# An antibody Fv against a Spo0E family phosphatase

The target, a Bacillaceae aspartyl-phosphate phosphatase of the Spo0E family: MTTSLTSSTLGILEEKLEESIIELQEDIKKTVRSYGLTSTRTIGKSKKLDKYIFELQLIKQLKKNL

The starting Fv: VH: EVQLVQSGAEVKKPGASVKVSCKASGYFSPTFYAHWVRQAPGQGLEWMGRIDPDDGDTNYAQKFQGRVTMTRDTSISTAYMELSRLRSDDTAVYYCARLTLRYWGQGTLVTVSS VL: QSVLTQPPSVSEAPRQRVTISCSGSSSNIGRNYVHWYQQLPGKAPKLLIYYNNKRLAGVSDRFSGSKSGTSASLAISGLQSEDEADYYCAARDSSLEATVFGGGTKLTVL

Computed backbone of the complex, before any changes:
């Protein structure tokens, strides 16, 4: 019940983050080509990607501890 | 669950502009990408572009370059699409979608007629 | 003219199996994931299959997707009248830097 709902909720969150990471990775490749590695836009998107990857790792760890 | 609610139907004359809104509710990150897809009557789906709501960066389909503007207001979880210099073949249902087209709004009919 | 090519229509008897093809190129299906959408009359499109072959939660296991080279297929087994709809494939195109759709396939269950 509660454990099943928590595991299901974490699975949904995991998929949402994985989808968003793919979109962001594609756009980071484009922003690097267009603006270079050190541009404000490239750095900002890279930080967003890092945040998503960190959140995904936390979700995966929480699922393992269930 | 995620819900996307779009603004109501619009009737426009050729040469005018239209701005469609899409408000997101339910659990999801407000920084997830927003997409716009249209469908003319009896026709297939046509991708118009996407926006990163975090920094406002956009990627438009070549066909709409110069006529479409996508914006957002993250404080109200709302994305916008504006199409200018309308012509009769812009008559279509306009959809917003999120997360690699996983979630879709109900659609907004835009009719362009004289 | 759609970038991805689908048959305009397919039909098959109830309880039978049908496949819907989607033909692309190395810049789209060859490098990128394929997704499939169902659109009932008067409704918004609904995601069925993502990342080539993953079913969205709540989608019947009668639906399956596959990809080989620059082509993809949606298979529907055990056809039911409720499956009558338009079906679209989609993928990112790396050259266009855009999402591209197939022209759609109208499924009729006879």
């Amino acid at each position: 019940m509660t454990t099943s709902l928590t595991s299901s909720t974490l699975g949904i969150l995991e998929e949402k983050l994985e989808e968003s990471i793919i979109e962001l990775q594609e756009d980071i490749k484009k922003t690097v080509r267009s603006y270079g590695l050190t541009s404000t836009r490239t750095i900002g998107k890279s930080k967003k990607l890092d945040k998503y990857i960190f959140e995904l790792q936390l979700i995966k760890q929480l699922k393992k501890n269930l | 669950e995620v819900q996307l609610v779009q603004s109501g139907a619009e009737v426009k004359k050729p040469g005018a502009s239209v701005k469609v809104s899409c408000k997101a509710s339910g659990y999801f990150s407000p920084t997830f990408y927003a997409h716009w897809v249209r469908q003319a009557p009896g026709q297939g789906l046509e991708w118009m572009g996407r926006i990163d709501p975090d920094d406002g960066d956009t990627n438009y389909a070549q066909k709409f370059q110069g006529r479409v503007t996508m914006t957002r207001d993250t404080s109200i979880s709302t994305a916008y699409m504006e199409l200018s210099r309308l012509r009769s073949d812009d008559t279509a249902v306009y959809y917003c979608a999120r997360l690699t087209l996983r979630y879709w709004g109900q659609g907004t009919l835009v009719t362009v007629s004289s | 003219q759609s970038v991805l090519t689908q048959p305009p229509s397919v039909s098959e008897a109830p309880r039978q199996r049908v496949t819907i093809s989607c033909s692309g190129s190395s810049s789209n299906i060859g490098r990128n994931y394929v997704h499939w959408y169902q659109q009932l009359p008067g409704k918004a499109p609904k995601l069925l299959i993502y990342y080539n072959n993953k079913r969205l939660a709540g989608v019947s296991d009668r639906f399956s997707g596959s990809k080989s080279g620059t082509s993809a297929s949606l298979a529907i087994s055990g056809l039911q009248s409720e499956d009558e709809a338009d079906y679209y494939c989609a993928a990112r195109d790396s050259s266009l830097e855009a999402t591209v759709f197939g022209g759609g396939t109208k499924l009729t269950v006879l």

The site is helical, with an acidic stretch (E15, E19, E23, E26, D27) and basic side chains such as K30, R33, R41, K45 and K48. Binder residues are marked VH or VL, unmarked residues are the target's, and numbering is sequential along each chain. All structures and effects here are a model's predictions, unverified by experiment.

Each round mutates the working design, the best so far, and is compared with it.

## The acidic stretch and its flanks

How would VH R50->N/VL Y51->N change the interaction with the target? It is predicted to weaken it. VH R50 forms salt bridges with E23, E26 and D27, whereas the short, neutral asparagine only grazes E23. The other asparagine gives up the packing of VL Y51 against E19 and I22. Either loss could matter.

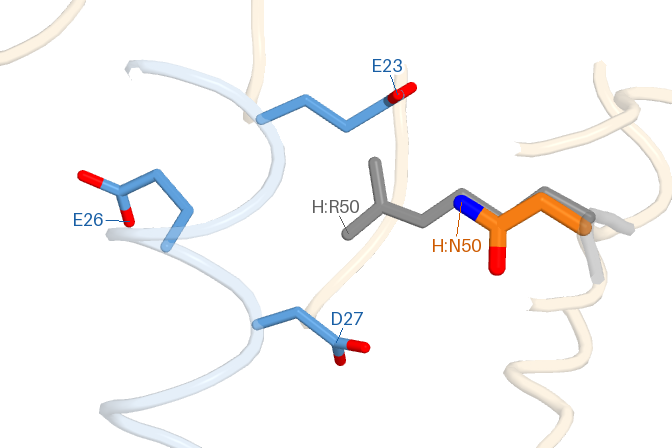
VH R50->N beside E23, E26 and D27, with the old side chain gray, the new one orange and target residues blue. Dashes in these pictures mark polar contacts in a single prediction; a bond that most other predictions lack is treated as absent in the text.

Can you tell how binding shifts, if at all, with VH Y27->W/VH R102->F? It is expected to fall sharply, and the model finds no reliable placement. VH Y27 makes a backbone hydrogen bond to K16, and VH R102 pairs with E15 and E19. Phenylalanine cannot balance those negative charges, though the bulkier tryptophan may also contribute.

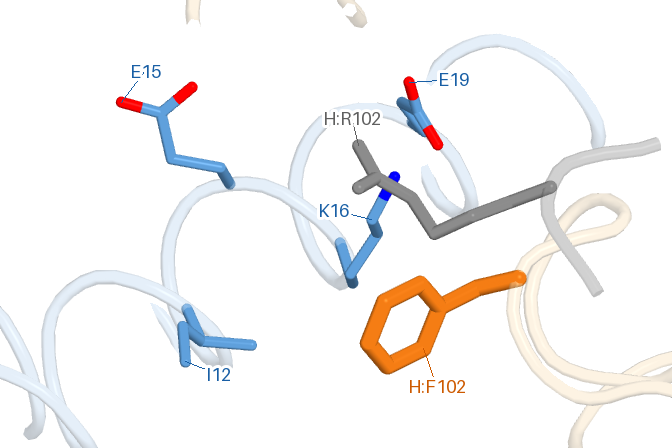
VH R102->F near E15, K16 and E19.

What does VH Y33->N/VL E97->F do to binding? It enhances predicted binding. VH Y33 lies against E23, L24 and D27 and hydrogen-bonds to D27 and K45; the smaller asparagine bonds to E23 and D27. VL F97 trades a salt bridge with R33 for packing along K29, K30 and R33, whose long carbon stems can suit an aromatic ring. VH P30 also settles against L17, S20 and Y52. Both mutations enter the working design.

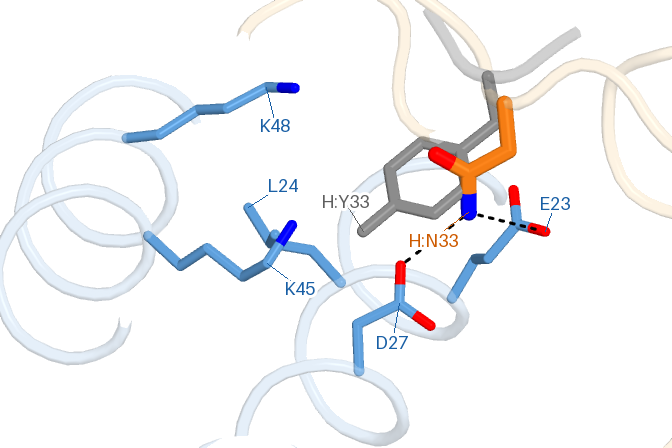
VH Y33->N among E23, L24, D27 and K45.

## The basic patch and the VH loops

What verdict describes the predicted consequence of VH D54->E/VH D57->N? Decline, and a large one, with no dependable binding arrangement. VH D54 pairs with K48, and VH D57 with R41 and K45. Lengthening one acid and neutralizing the other plausibly spoils the match to this basic patch.

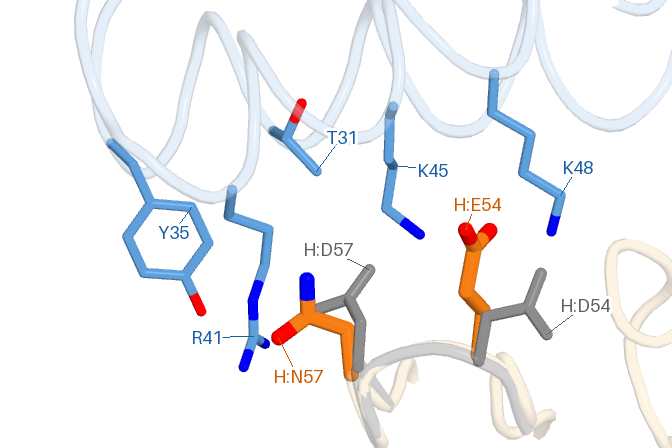
VH D54->E/VH D57->N near R41, K45 and K48, laid onto the working design's pose.

How would VH D52->Q/VL Y51->F alter the interaction? It would greatly weaken it in the model, which cannot place the Fv confidently. Glutamine removes a charge that sits close to D27 but also forms salt bridges with K45 and K48. VL Y51, resting on E19 and I22, loses only its hydroxyl. The missing charge seems the likelier cause, but is not tested alone.

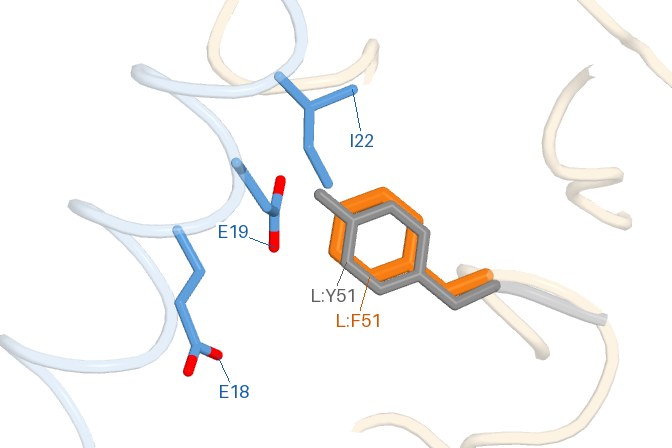
VL Y51->F near E18, E19 and I22, laid onto the working design's pose.

Which way does binding shift with VH F32->S/VH R50->L? Steeply downward, by prediction, and the complex becomes uncertain. Serine is probably too small to cover K16 and S20 as VH F32 does, and leucine cannot keep the salt bridge from VH R50 to D27.

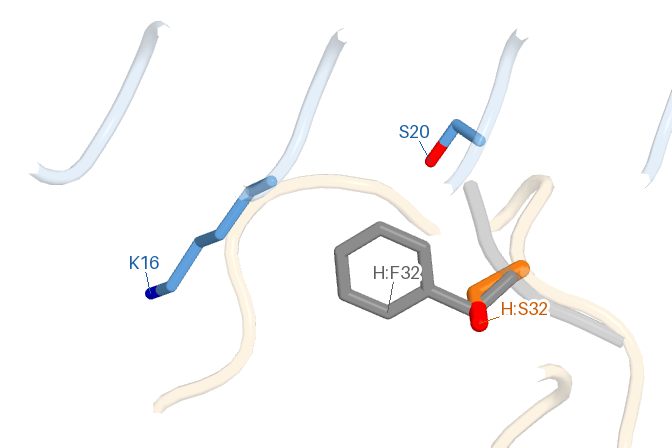
VH F32->S beside K16 and S20, laid onto the working design's pose.

## Around K30, K16 and E19

What does VH N59->T/VH Y103->R do to binding? It is predicted to impair it. Threonine keeps the asparagine's contact with K30 and adds a hydrogen bond. However, where VH Y103 only brushes K16, arginine brings a like charge close, and VH P30 loses its packing on L17, S20 and Y52. These costs may outweigh the new bond.

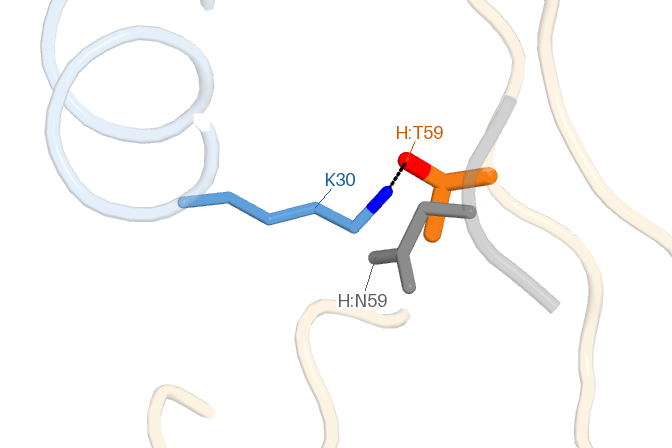
VH N59->T beside K30.

What is the expected consequence of VH F28->G/VL R31->D? Improvement. Neither position touches the target consistently, before or after. VH R102 gains a salt bridge with E15, but the contacts do not explain how the mutations help. Both are carried forward.

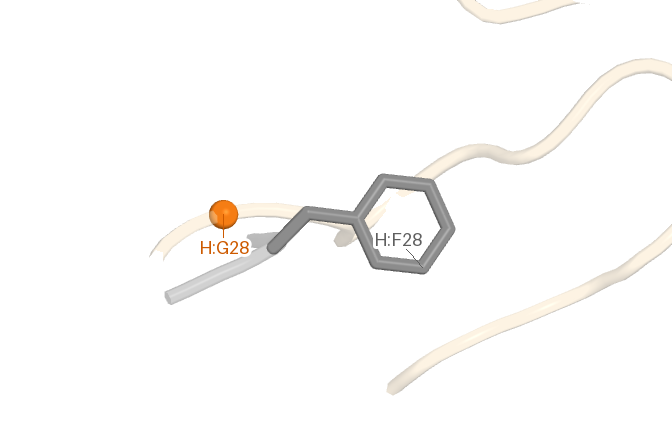
VH F28->G, with no target residue close enough to draw.

How would VH N59->S/VH L99->Q change the interaction? It is predicted to strengthen it. Serine stays against K30. Glutamine keeps the leucine's packing on E19 and adds a hydrogen bond, so an amide plausibly suits this acid better than a hydrocarbon does. The bridge from VH R102 to E15 disappears, yet the pair improves the working design and joins it.

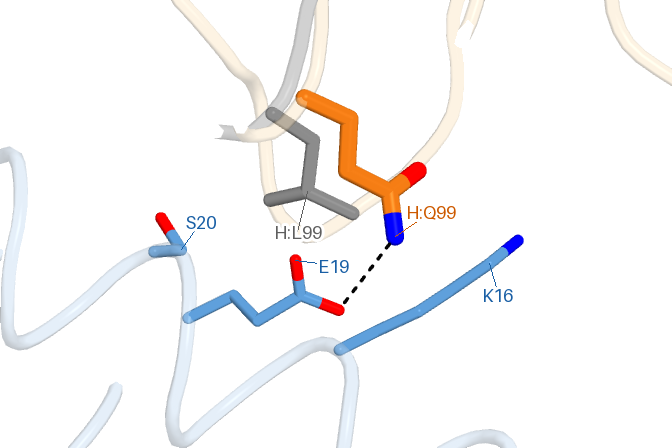
VH L99->Q near K16, E19 and S20.

Can you tell how binding shifts with VH S59->D/VL F97->D? Modelled binding shifts downward. The new aspartates form salt bridges, VH D59 with K30 and VL D97 with R33, but the ring's packing along K29, K30 and R33 shrinks to a contact with K30. Exposed salt bridges compete with water and may not repay the lost packing.

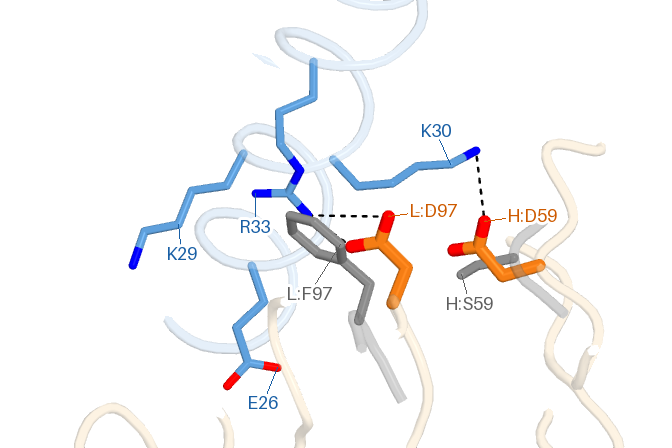
VH S59->D/VL F97->D near K29, K30 and R33.

## Across the site, from E15 to K45

What does VH N33->P/VH D57->E do to binding? It severely impairs predicted binding, leaving no trustworthy pose. Proline lacks both a backbone NH and a side-chain amide, so it is ill suited to the hydrogen bonds VH N33 makes with E23 and D27. Glutamate preserves the charge facing R41 and K45, but its extra length may misplace it.

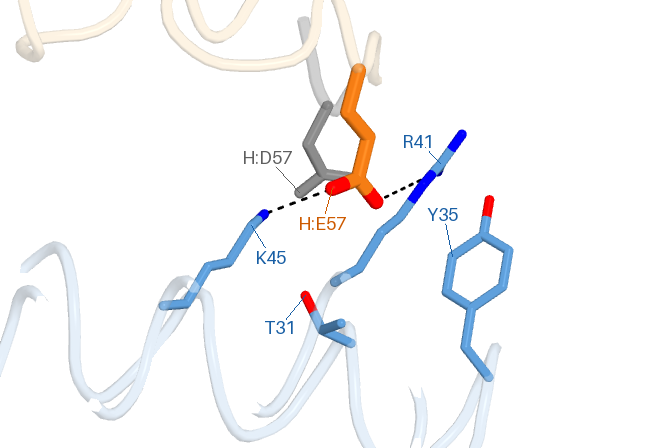
VH D57->E near Y35, R41 and K45.

What word sums up the computed effect of VH D55->L/VL Y50->E? Decline, again large and without a convincing complex. Leucine cannot reproduce the salt bridge from VH D55 to K45. Framework residue VL Y50 packs against E15 and hydrogen-bonds to it, whereas a glutamate there would probably repel it.

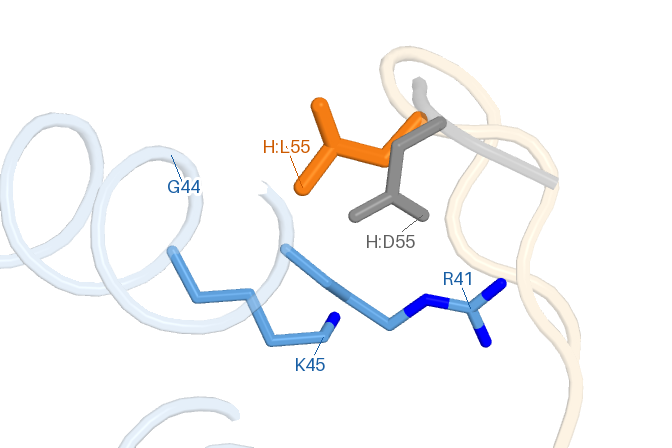
VH D55->L near R41, G44 and K45.

How would VH R50->L/VH S59->H affect the interaction? It is expected to weaken it greatly. Histidine still rests against K30, but leucine hardly reaches D27, the arginine's salt-bridge partner. Hydrogen bonds from the VH N33 backbone to E23 and from VH Q99 to E19 also vanish. Every replacement of VH R50 has fared worse, which suggests its charge matters, though each came with another mutation.

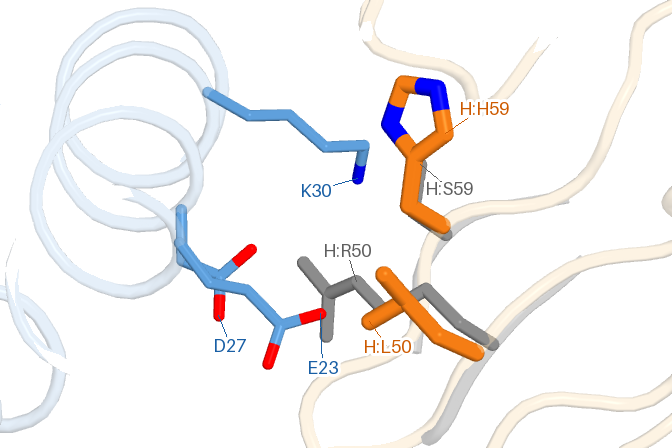
VH R50->L/VH S59->H near E23, D27 and K30.

Which way does binding move with VH N33->Y/VL F97->P? Far downward, the model predicts. The restored tyrosine packs on E23 and D27 and still bonds to D27, but the backbone hydrogen bond to E23 is gone. Proline makes no lasting contact where the ring covered K29, K30 and R33. This supports the earlier gain at these positions without dividing the credit.

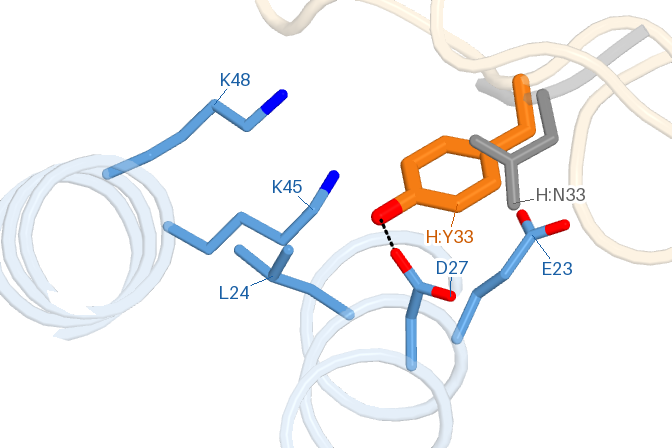
VH N33->Y among E23, L24, D27 and K45.

What does VH D57->L/VL Y51->F do to binding? It strongly impairs predicted binding. Leucine packs against Y35, R41 and K45 but forfeits the salt bridges to R41 and K45. Phenylalanine keeps E19 and I22 and also reaches E18, while VH P30 loses its hold on K16, L17 and S20. Wider packing at the mutated positions apparently cannot make up for these losses.

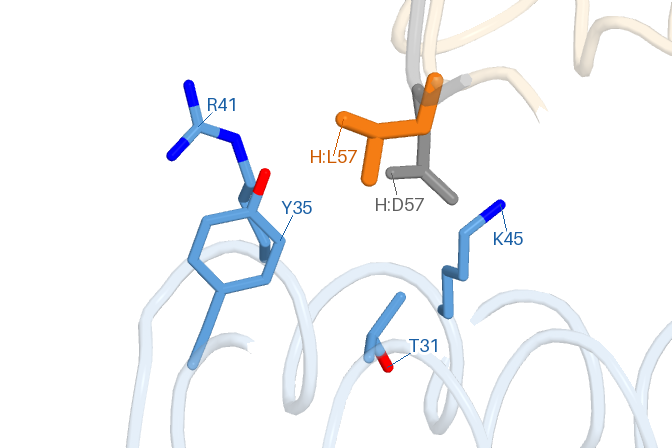
VH D57->L near Y35, R41 and K45.

## The complex as a whole

The best design carries VH F28->G, VH Y33->N, VH N59->S, VH L99->Q, VL R31->D and VL E97->F. It is predicted to bind far better than the start, with a confidently modelled interface.

Its sequence: VH: EVQLVQSGAEVKKPGASVKVSCKASGYGSPTFNAHWVRQAPGQGLEWMGRIDPDDGDTSYAQKFQGRVTMTRDTSISTAYMELSRLRSDDTAVYYCARQTLRYWGQGTLVTVSS VL: QSVLTQPPSVSEAPRQRVTISCSGSSSNIGDNYVHWYQQLPGKAPKLLIYYNNKRLAGVSDRFSGSKSGTSASLAISGLQSEDEADYYCAARDSSLFATVFGGGTKLTVL

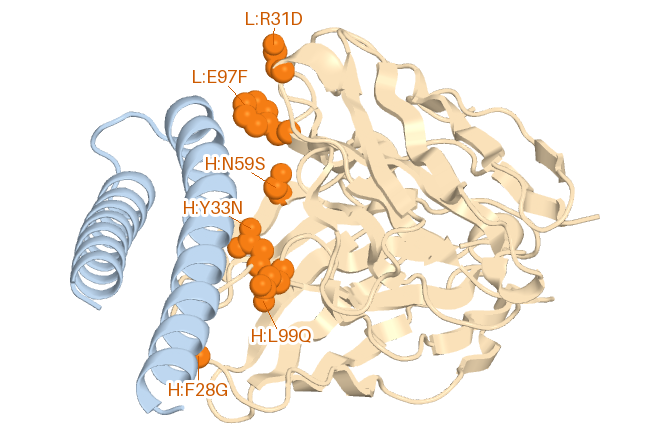
The final complex, with the target pale blue, the binder pale orange and side chains that differ from the start as orange spheres.

## What this target wants

Because mutations came in pairs, preferences at single positions are inferences. The predictions favor aspartates at VH 52, 54, 55 and 57, facing R41, K45 and K48. Along the acidic stretch they favor arginines at VH 50, VH 102 and VL 92, with neutral hydrogen bonders such as VH N33 and VH H35 at E23 and VH Q99 at E19.

They also favor rings for packing: VH P30 and VH F32 around K16 and S20, VL Y50 at E15, VL Y51 over E19 and I22, and VL F97 along K29, K30 and R33. A small, neutral serine suits VH 59 beside K30.

The predictions argue against neutralizing or lengthening the VH aspartates, replacing VH R50, putting proline at VH 33, adding like charges beside E15 or K16, and exchanging the VL F97 ring for an acid or proline.